Biochemist: The target is a bacterial methyltransferase type 11 domain-containing protein.

Target sequence: MTTPNQHWNKIFSSKTDPDLGWYEGDASQTLKFLDLIPLGEAVTIFLPGAGTSVLVDELLARGHKLILNDISDEALNKLKSRIGMNDRIIWLHHDISKPLSDDLPQADIWIDRAVLHFLLEETAIQGYFANLHSAIHKGGYALLAEFSTSGAPKCAGLELHLYSVEEMAERMGVEFKLVTHENFTFINPFGDPRPYIYALFRKYDG

Starting nanobody, numbered sequentially along the chain: DVQLQESGGGLVQAGGSLRLSCAASGSLLSFLYVGWWRQAPGKEREFVARILAGGKIDLADSVKGRFTISIDSAENTLALQMNRLKPEDTAVYYCFAQGSKQYWGQGTQVTVSS

This is the structural model for those sequences.
């Protein structure tokens, strides 16, 4: 049985970024939601399953500190080669469904695009949300962007857990309030439509 | 489908202690987290304490150093030890469990007299 790390390493080692079915040539859809957050200064942003995302480059250009997570060390190595050394980055080779180290700093914003929906088992989903809950400061934000319930049941050869905004809100728990959401059909590099649900949540600050 | 039942509430003088208990019909260890909220008259329900899967404990700032939360896995009960109680701790205390759905107990009254 192929482990998740082995599966993703094979993909990232065998394909260039534009050949990935989730590849975005720019991060404008995600940045649209980030721009709704009232930020007066640079913040710390946690990216689970960062892959080789170009969002990283935009966030660094804005002066943010980043925690870049992926289960694939190949993805992280490709990203390191593109970005270079940067003292504002914490690199985290880790299964995001498993407990994070208590030594990690908390973040102001959690941004997930196309990571949560690969978790099928309830224990794994609960592990993900446990990490999300512990990683975000009071008053912080979480942006979740996953395949919507109208989306395809598979991606990258894997079964998916499709999301509605209602299920996202229920799983986030009472400590988070839904700020806004949007159904968005991503057109992948091959021209295929991929329906997503984007939902921005704010963690209660009291 | 999951039922939560609180016990241990009552009347106590300021400076006193109470221990709340919550029994669950399903394993408390199977949830994302379990915890306590409270609601004072005329106010919104507010967070008190929780234990996440994996054991991390979060406490509201207003109760840090005074309240302790724990799970007895053998008894399948969630406990809230409340020390150095203040009149502002007066509220209905609710047991809460978060899984794929949210489950609330019926609440137990805690009254702290001055």
């Amino acid at each position: 049985m192929t482990t998740p790390n082995q599966h993703w390493n094979k993909i990232f080692s065998s394909k260039t970024d534009p050949d990935l079915g989730w590849y975005e040539g720019d991060a404008s859809q995600t940045l649209k939601f980030l721009d709704l957050i009232p930020l007066g200064e640079a913040v710390t942003i946690f990216l689970p399953g960062a892959g080789t995302s170009v969002l990283v480059d935009e966030l660094l250009a804005r002066g943010h500190k980043l925690i870049l997570n992926d289960i694939s060390d190949e993805a992280l190595n490709k990203l390191k080669s593109r970005i270079g050394m940067n003292d504002r980055i914490i690199w985290l080779h880790h299964d995001i469904s498993k407990p994070l180290s208590d030594d990690l700093p908390q973040a102001d914003i959690w941004i997930d695009r196309a990571v949560l929906h690969f978790l099928l088992e309830e224990t794994a989903i609960q592990g993900y949300f446990a990490n999300l809950h512990s990683a975000i400061h009071k008053g912080g934000y979480a942006l979740l962007a996953e395949f919507s319930t109208s989306g395809a049941p598979k991606c990258a050869g894997l079964e998916l857990h499709l999301y509605s905004v209602e299920e996202m809100a229920e799983r986030m728990g009472v400590e988070f309030k839904l700020v806004t959401h949007e159904n968005f059909t991503f057109i992948n590099p091959f021209g295929d439509p991929r329906p997503y649900i984007y939902a921005l949540f704010r963690k209660y600050d009291g | 489908d999951v039922q939560l039942q609180e016990s241990g509430g009552g009347l106590v003088q300021a400076g006193g202690s109470l221990r709340l208990s919550c029994a669950a019909s399903g394993s408390l260890l199977s949830f994302l987290y379990v915890g306590w909220w409270r609601q004072a008259p005329g106010k919104e329900r507010e967070f008190v304490a929780r234990i996440l899967a994996g054991g991390k404990i979060d406490l509201a700032d207003s109760v840090k150093g005074r309240f302790t939360i724990s799970i007895d896995s053998a008894e399948n009960t969630l406990a809230l030890q409340m020390n150095r109680l203040k009149p502002e701790d007066t509220a209905v205390y609710y047991c809460f469990a978060q899984g794929s759905k949210q489950y609330w107990g019926q609440g137990t009254q805690v009254t702290v007299s001055s």

Structural biologist: All structures and binding effects here are computed rather than measured.

Biochemist: The first trial pairs K56R with D58K in the nanobody's CDR2. What happens?

Structural biologist: The pair is predicted to impair binding. The binder's Lys56 originally rests against target Ser134 and hydrogen-bonds to its backbone, while binder Asp58 has no consistent partner. With both swaps, the complex cannot be placed reliably, so there are no new contacts to interpret. The starting design remains the baseline.

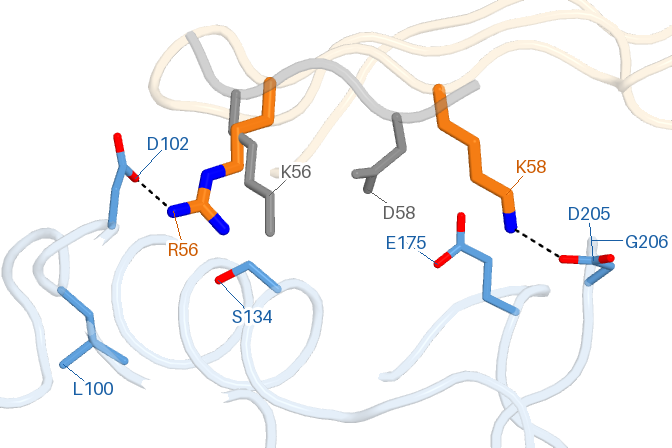
K56R and D58K near target Asp102, Ser134, Glu175 and Gly206, with old side chains in gray, new ones in orange and target residues in blue. Throughout, dashed lines are the polar contacts of just the one model drawn; the text follows the consensus of the predictions, so the two can differ.

Biochemist: And K56R alone?

Structural biologist: Predicted binding is essentially unchanged, so the swap is not kept. Arginine preserves the positive charge and still lies against target Ser134, though without the hydrogen bond. The previous setback therefore seems to involve D58K, alone or in that particular pairing.

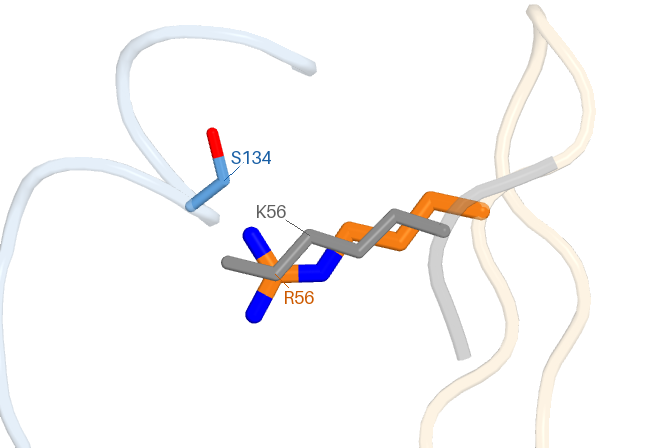
K56R beside target Ser134.

Biochemist: What does A53F do, also in CDR2?

Structural biologist: The modelled interaction gets stronger. Alanine only grazes target Ala130, whereas the phenylalanine ring lies across Thr123, Gln126 and Gly127 on a target helix. Glycine has no side chain, which probably leaves room for a flat ring to cover the surface. A53F enters the baseline.

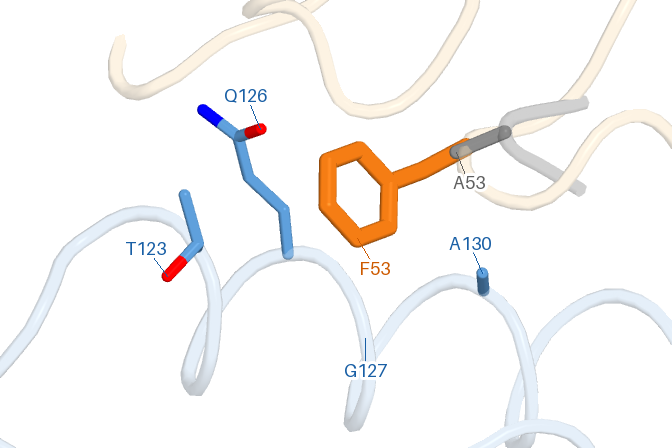
A53F with target Thr123, Gln126, Gly127 and Ala130.

Biochemist: How about F31P in CDR1?

Structural biologist: It makes no real difference to predicted binding. Both residues merely brush target Gln126, suggesting that the ring here adds little. The binder's Leu32 loses its packing against Gln126, at no evident cost. The baseline keeps phenylalanine.

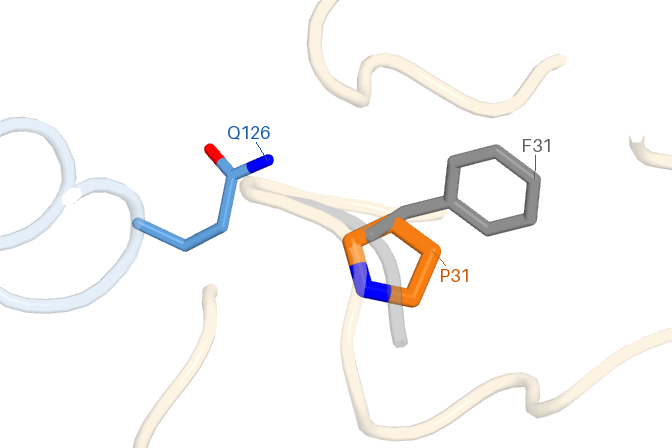
F31P beside target Gln126.

Biochemist: What comes of F96Y in CDR3?

Structural biologist: This is expected to be a stronger binder, and it becomes the baseline. Tyrosine retains phenylalanine's contact with target Val174 and adds a hydrogen bond to that residue's backbone, presumably through its hydroxyl. Elsewhere, binder Trp37 reaches target Tyr204, binder Leu52 meets target His133, and binder Gln98 bonds to the backbone of target Arg171. The hydroxyl may help seat this whole face.

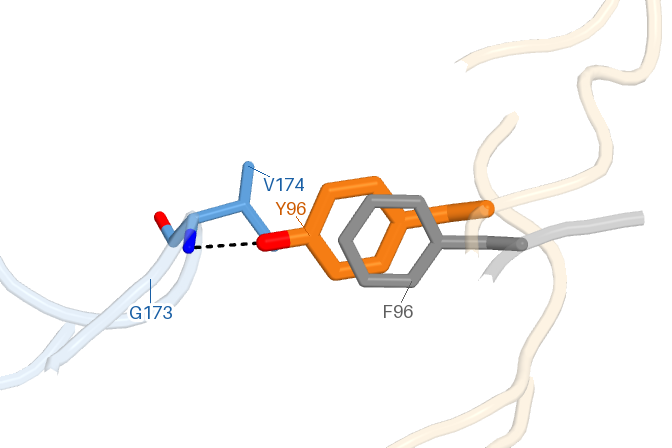
F96Y with target Gly173 and Val174.

Biochemist: Next, L32V in CDR1 comes with F53Y in CDR2. How do they fare?

Structural biologist: Together they are predicted to improve binding, and both are carried forward. Valine touches target Gln126, Phe129 and Ala130 as leucine did, but loses the backbone hydrogen bond to Gln126. The ring at binder position 53 shifts its contact from target Thr123 and Gln126 to Gly127, and binder Leu52 leaves target His133. These contacts don't explain the gain, and neither swap can be credited separately.

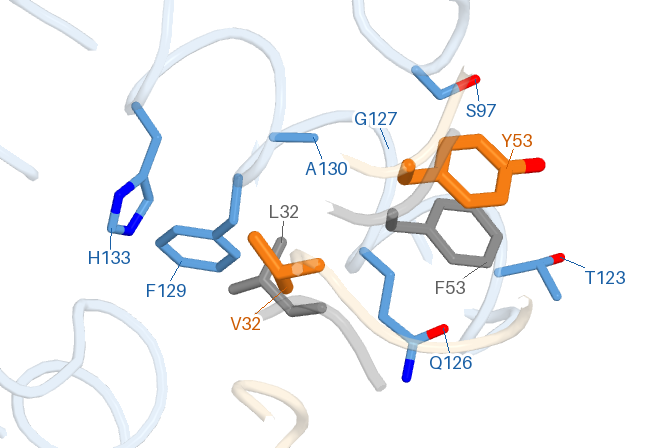
L32V and F53Y with target Thr123, Gln126, Gly127, Phe129 and Ala130.

Biochemist: What about Y96I, back in CDR3?

Structural biologist: The modelled interaction gets weaker, so tyrosine stays. Isoleucine is hydrophobic but shorter and has no hydroxyl, and it keeps neither the packing nor the hydrogen bond with target Val174. Binder Gln98 also loses its bond to target Arg171. New contacts from binder Arg50 to target His133 and binder Gln102 to target Val174 apparently cannot compensate. The position seems to reward both reach and a hydrogen-bonding tip.

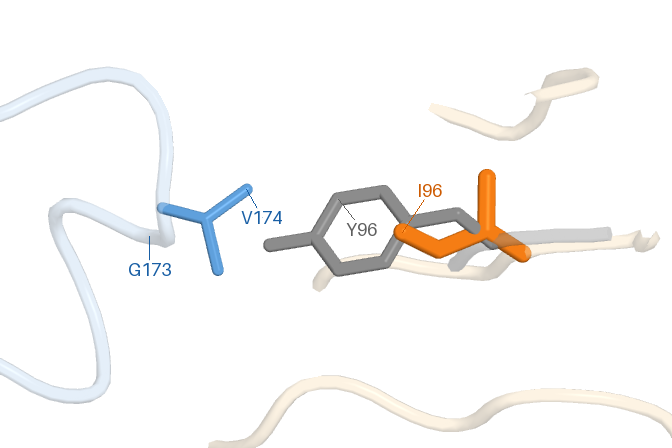
Y96I with target Gly173 and Val174.

Biochemist: And F31M together with V32P in CDR1?

Structural biologist: That design is expected to be a weaker binder and is set aside. Methionine gives up phenylalanine's faint touch on target Gln126. Proline keeps valine's contact with Gln126 but lets go of target Phe129 and Ala130. Hydrogen bonds from binder Ser30 to target Gln126 and binder Arg50 to target His133 also vanish, though binder Gln102 gains one to target Glu170. Proline's rigid backbone may distort the loop, but this trial cannot separate the swaps.

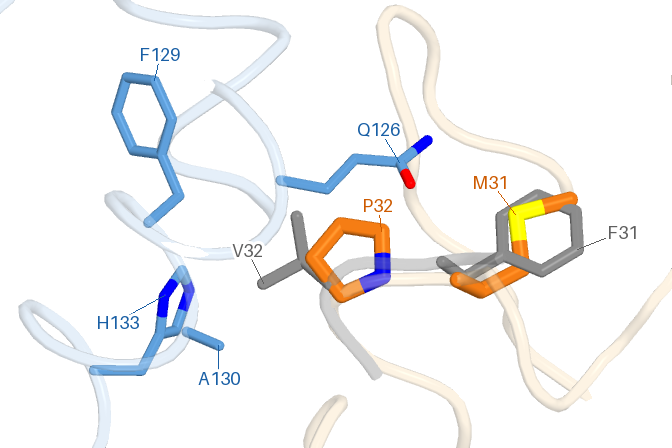
F31M and V32P with target Gln126, Phe129, Ala130 and His133.

Biochemist: What does R50H do in CDR2?

Structural biologist: It is predicted to impair binding severely. The binder's Arg50 hydrogen-bonds to target His133 and forms a salt bridge with Glu175, despite the nearby positive charge of target Lys203. Histidine, shorter and mostly neutral, manages only a hydrogen bond to Glu175. Binder Tyr96 and Gln98 also lose their bonds to target Val174 and Arg171, so arginine may help position the wider interface. It stays.

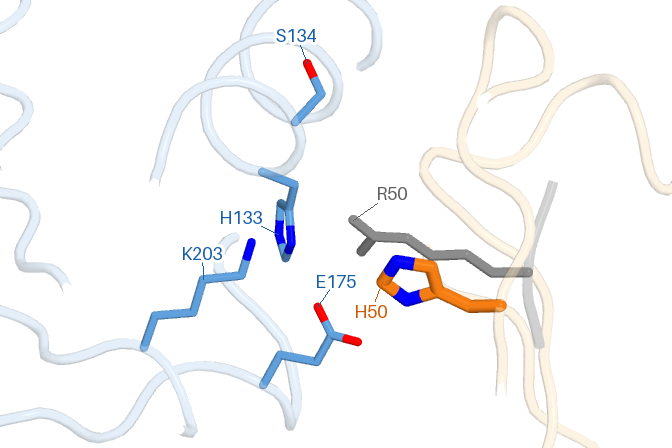
R50H with target His133, Ser134, Glu175 and Lys203.

Biochemist: How do G99D and S100G work out in CDR3?

Structural biologist: With these two, the modelled interaction gets weaker, and neither is kept. Before and after, both positions only skim the target around Arg171. Binder Gln98 loses its bond to the backbone of target Glu170, while binder Gln102 gains one, and binder Asp61 picks up a salt bridge with target Lys138. The contacts offer no clear explanation, though moving a glycine could change the loop's preferred shape.

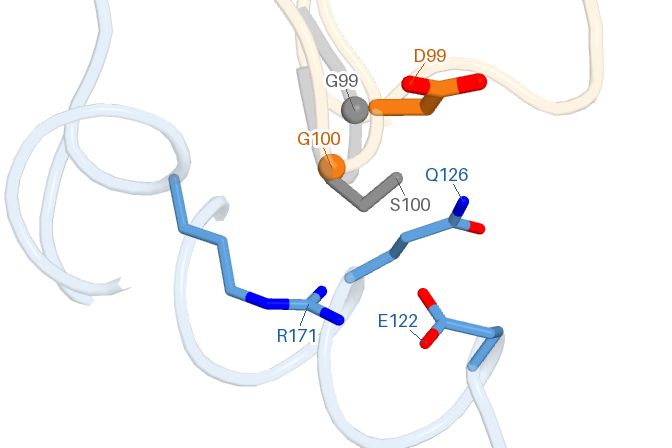
G99D and S100G with target Glu122, Gln126 and Arg171.

Biochemist: And S100E by itself?

Structural biologist: Predicted binding stays about level. Like serine, glutamate sits at the fringe of target Glu122, Glu170 and Arg171, and it forms no salt bridge with the arginine. Binder Gln102 gains contact with target Val174, to little effect. The baseline retains serine.

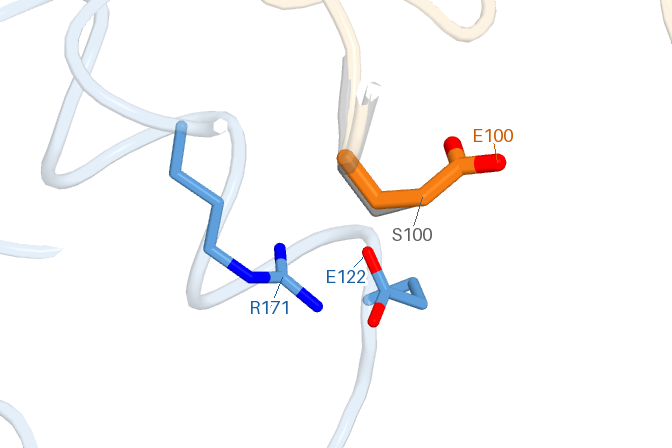
S100E with target Glu122 and Arg171.

Biochemist: What happens with R50G in CDR2?

Structural biologist: A much weaker binder is expected. Glycine removes the side chain that engaged target His133 and Glu175, and no dependable binding arrangement emerges. Taken with the histidine result, this suggests that arginine's length and charge matter in this baseline, which is left as it is.

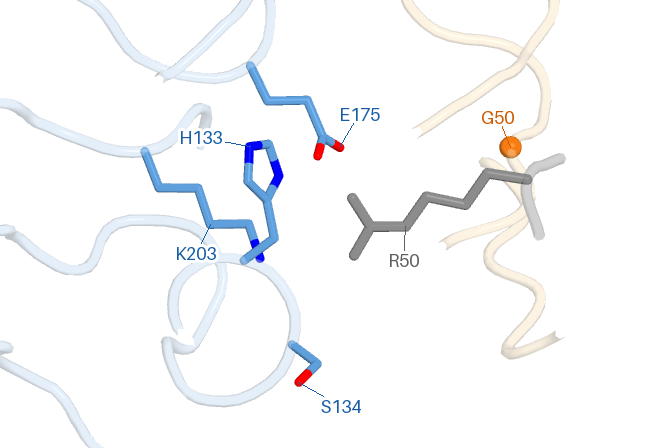
R50G with target His133, Ser134, Glu175 and Lys203.

Biochemist: What about S30T in CDR1?

Structural biologist: The modelled interaction holds steady. This position hydrogen-bonds to target Gln126 through its own backbone, which threonine does just as serine did. The extra methyl group seems immaterial, and the swap is not adopted.

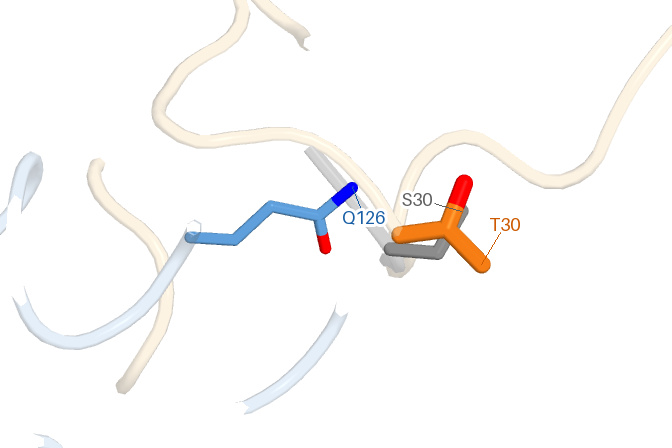
S30T beside target Gln126.

Biochemist: Now D58K in CDR2 is combined with Q98N in CDR3. What is the result?

Structural biologist: The combination is predicted to improve binding and becomes the baseline. Where aspartate had no stable partner, binder Lys58 lies against target Gly206 and bonds to its backbone. Binder Asn98 preserves glutamine's backbone bonds to target Glu170 and Arg171, and the shorter side chain also nestles against Gly173. Framework residues Trp37 and Phe47 reach target Asp205 and Gly206, respectively, and binder Leu52 regains target His133.

There are losses too: binder Val32 leaves target Ala130, and binder Arg50 loses its hydrogen bond and salt bridge. The broader contact may outweigh these, though neither swap is isolated. Given the first trial, the effect of Lys58 appears to depend on the surrounding sequence.

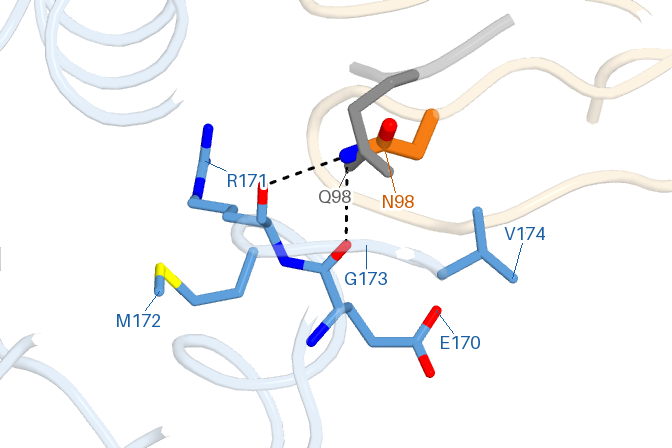
Q98N with target Glu170, Arg171, Met172, Gly173 and Val174.

Biochemist: And L52Q in CDR2?

Structural biologist: The modelled interaction gets far weaker, so leucine remains. It fits against target Ala130, His133 and Ser134, whereas glutamine makes only glancing contact with the latter two. Binder Tyr33, Trp37 and Phe47 also lose packing against target His133, Glu175 and Gly206, respectively. A polar amide is probably a poor substitute for a branched hydrocarbon on this patch, and its neighbors loosen with it.

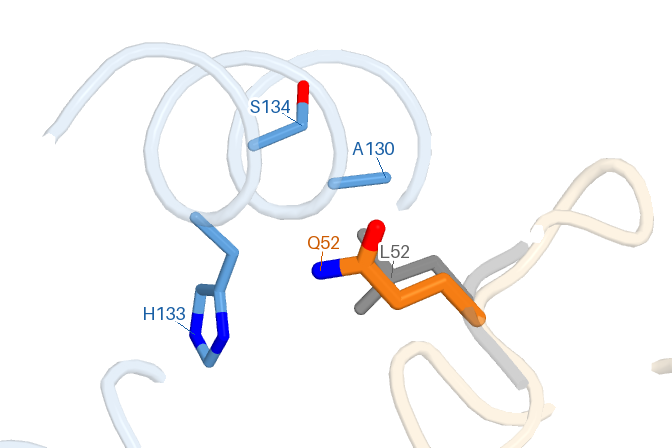
L52Q with target Ala130, His133 and Ser134.

Biochemist: Which design comes out best overall?

Structural biologist: The one carrying L32V, A53Y, D58K, F96Y and Q98N relative to the start. It is expected to be a much stronger binder than the starting nanobody, and its interface is predicted with confidence.

Final sequence: DVQLQESGGGLVQAGGSLRLSCAASGSLLSFVYVGWWRQAPGKEREFVARILYGGKIKLADSVKGRFTISIDSAENTLALQMNRLKPEDTAVYYCYANGSKQYWGQGTQVTVSS

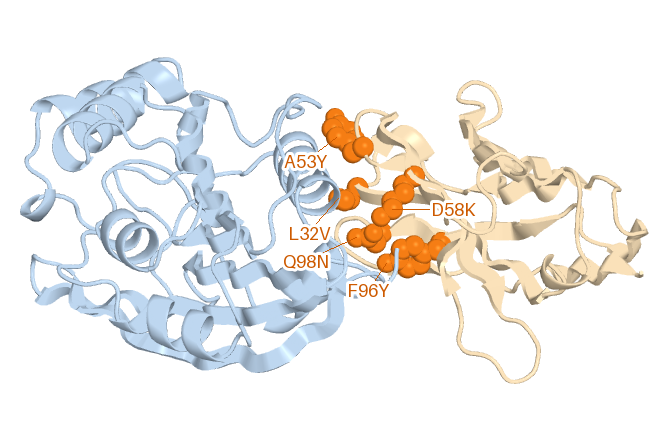
The whole final complex, with the target in pale blue, the binder in pale orange and side chains that differ from the start as orange spheres.

Biochemist: So what does this target want from a binder?

Structural biologist: Along the target helix from Gln126 to Ser134, the predictions favor close nonpolar packing: a compact branched residue such as valine at binder position 32, leucine at 52 and an aromatic ring at 53. Along the target stretch from Glu170 to Val174, they favor side chains that hydrogen-bond to the backbone, with tyrosine at binder position 96 and, in the best design, asparagine at 98. Binder Lys58 extends the interface to target Gly206, though its gain appears only alongside Asn98.

The final model also uses binder Tyr33 against target His133 and Glu175, binder Trp37 against target Val174, Glu175 and Asp205, and a salt bridge from binder Lys56 to target Asp102. Binder Arg50 is worth keeping, since both replacements are predicted to be very costly, although its contacts are absent from the final model.

Binder positions 30, 31 and 100 tolerate the single swaps tried, with no predicted gain. The predictions argue against shortening the side chain at 50, putting a polar amide at 52 or trading the ring at 96 for isoleucine, and, less specifically, against the pairs containing proline at 32 or shifting the glycine in CDR3.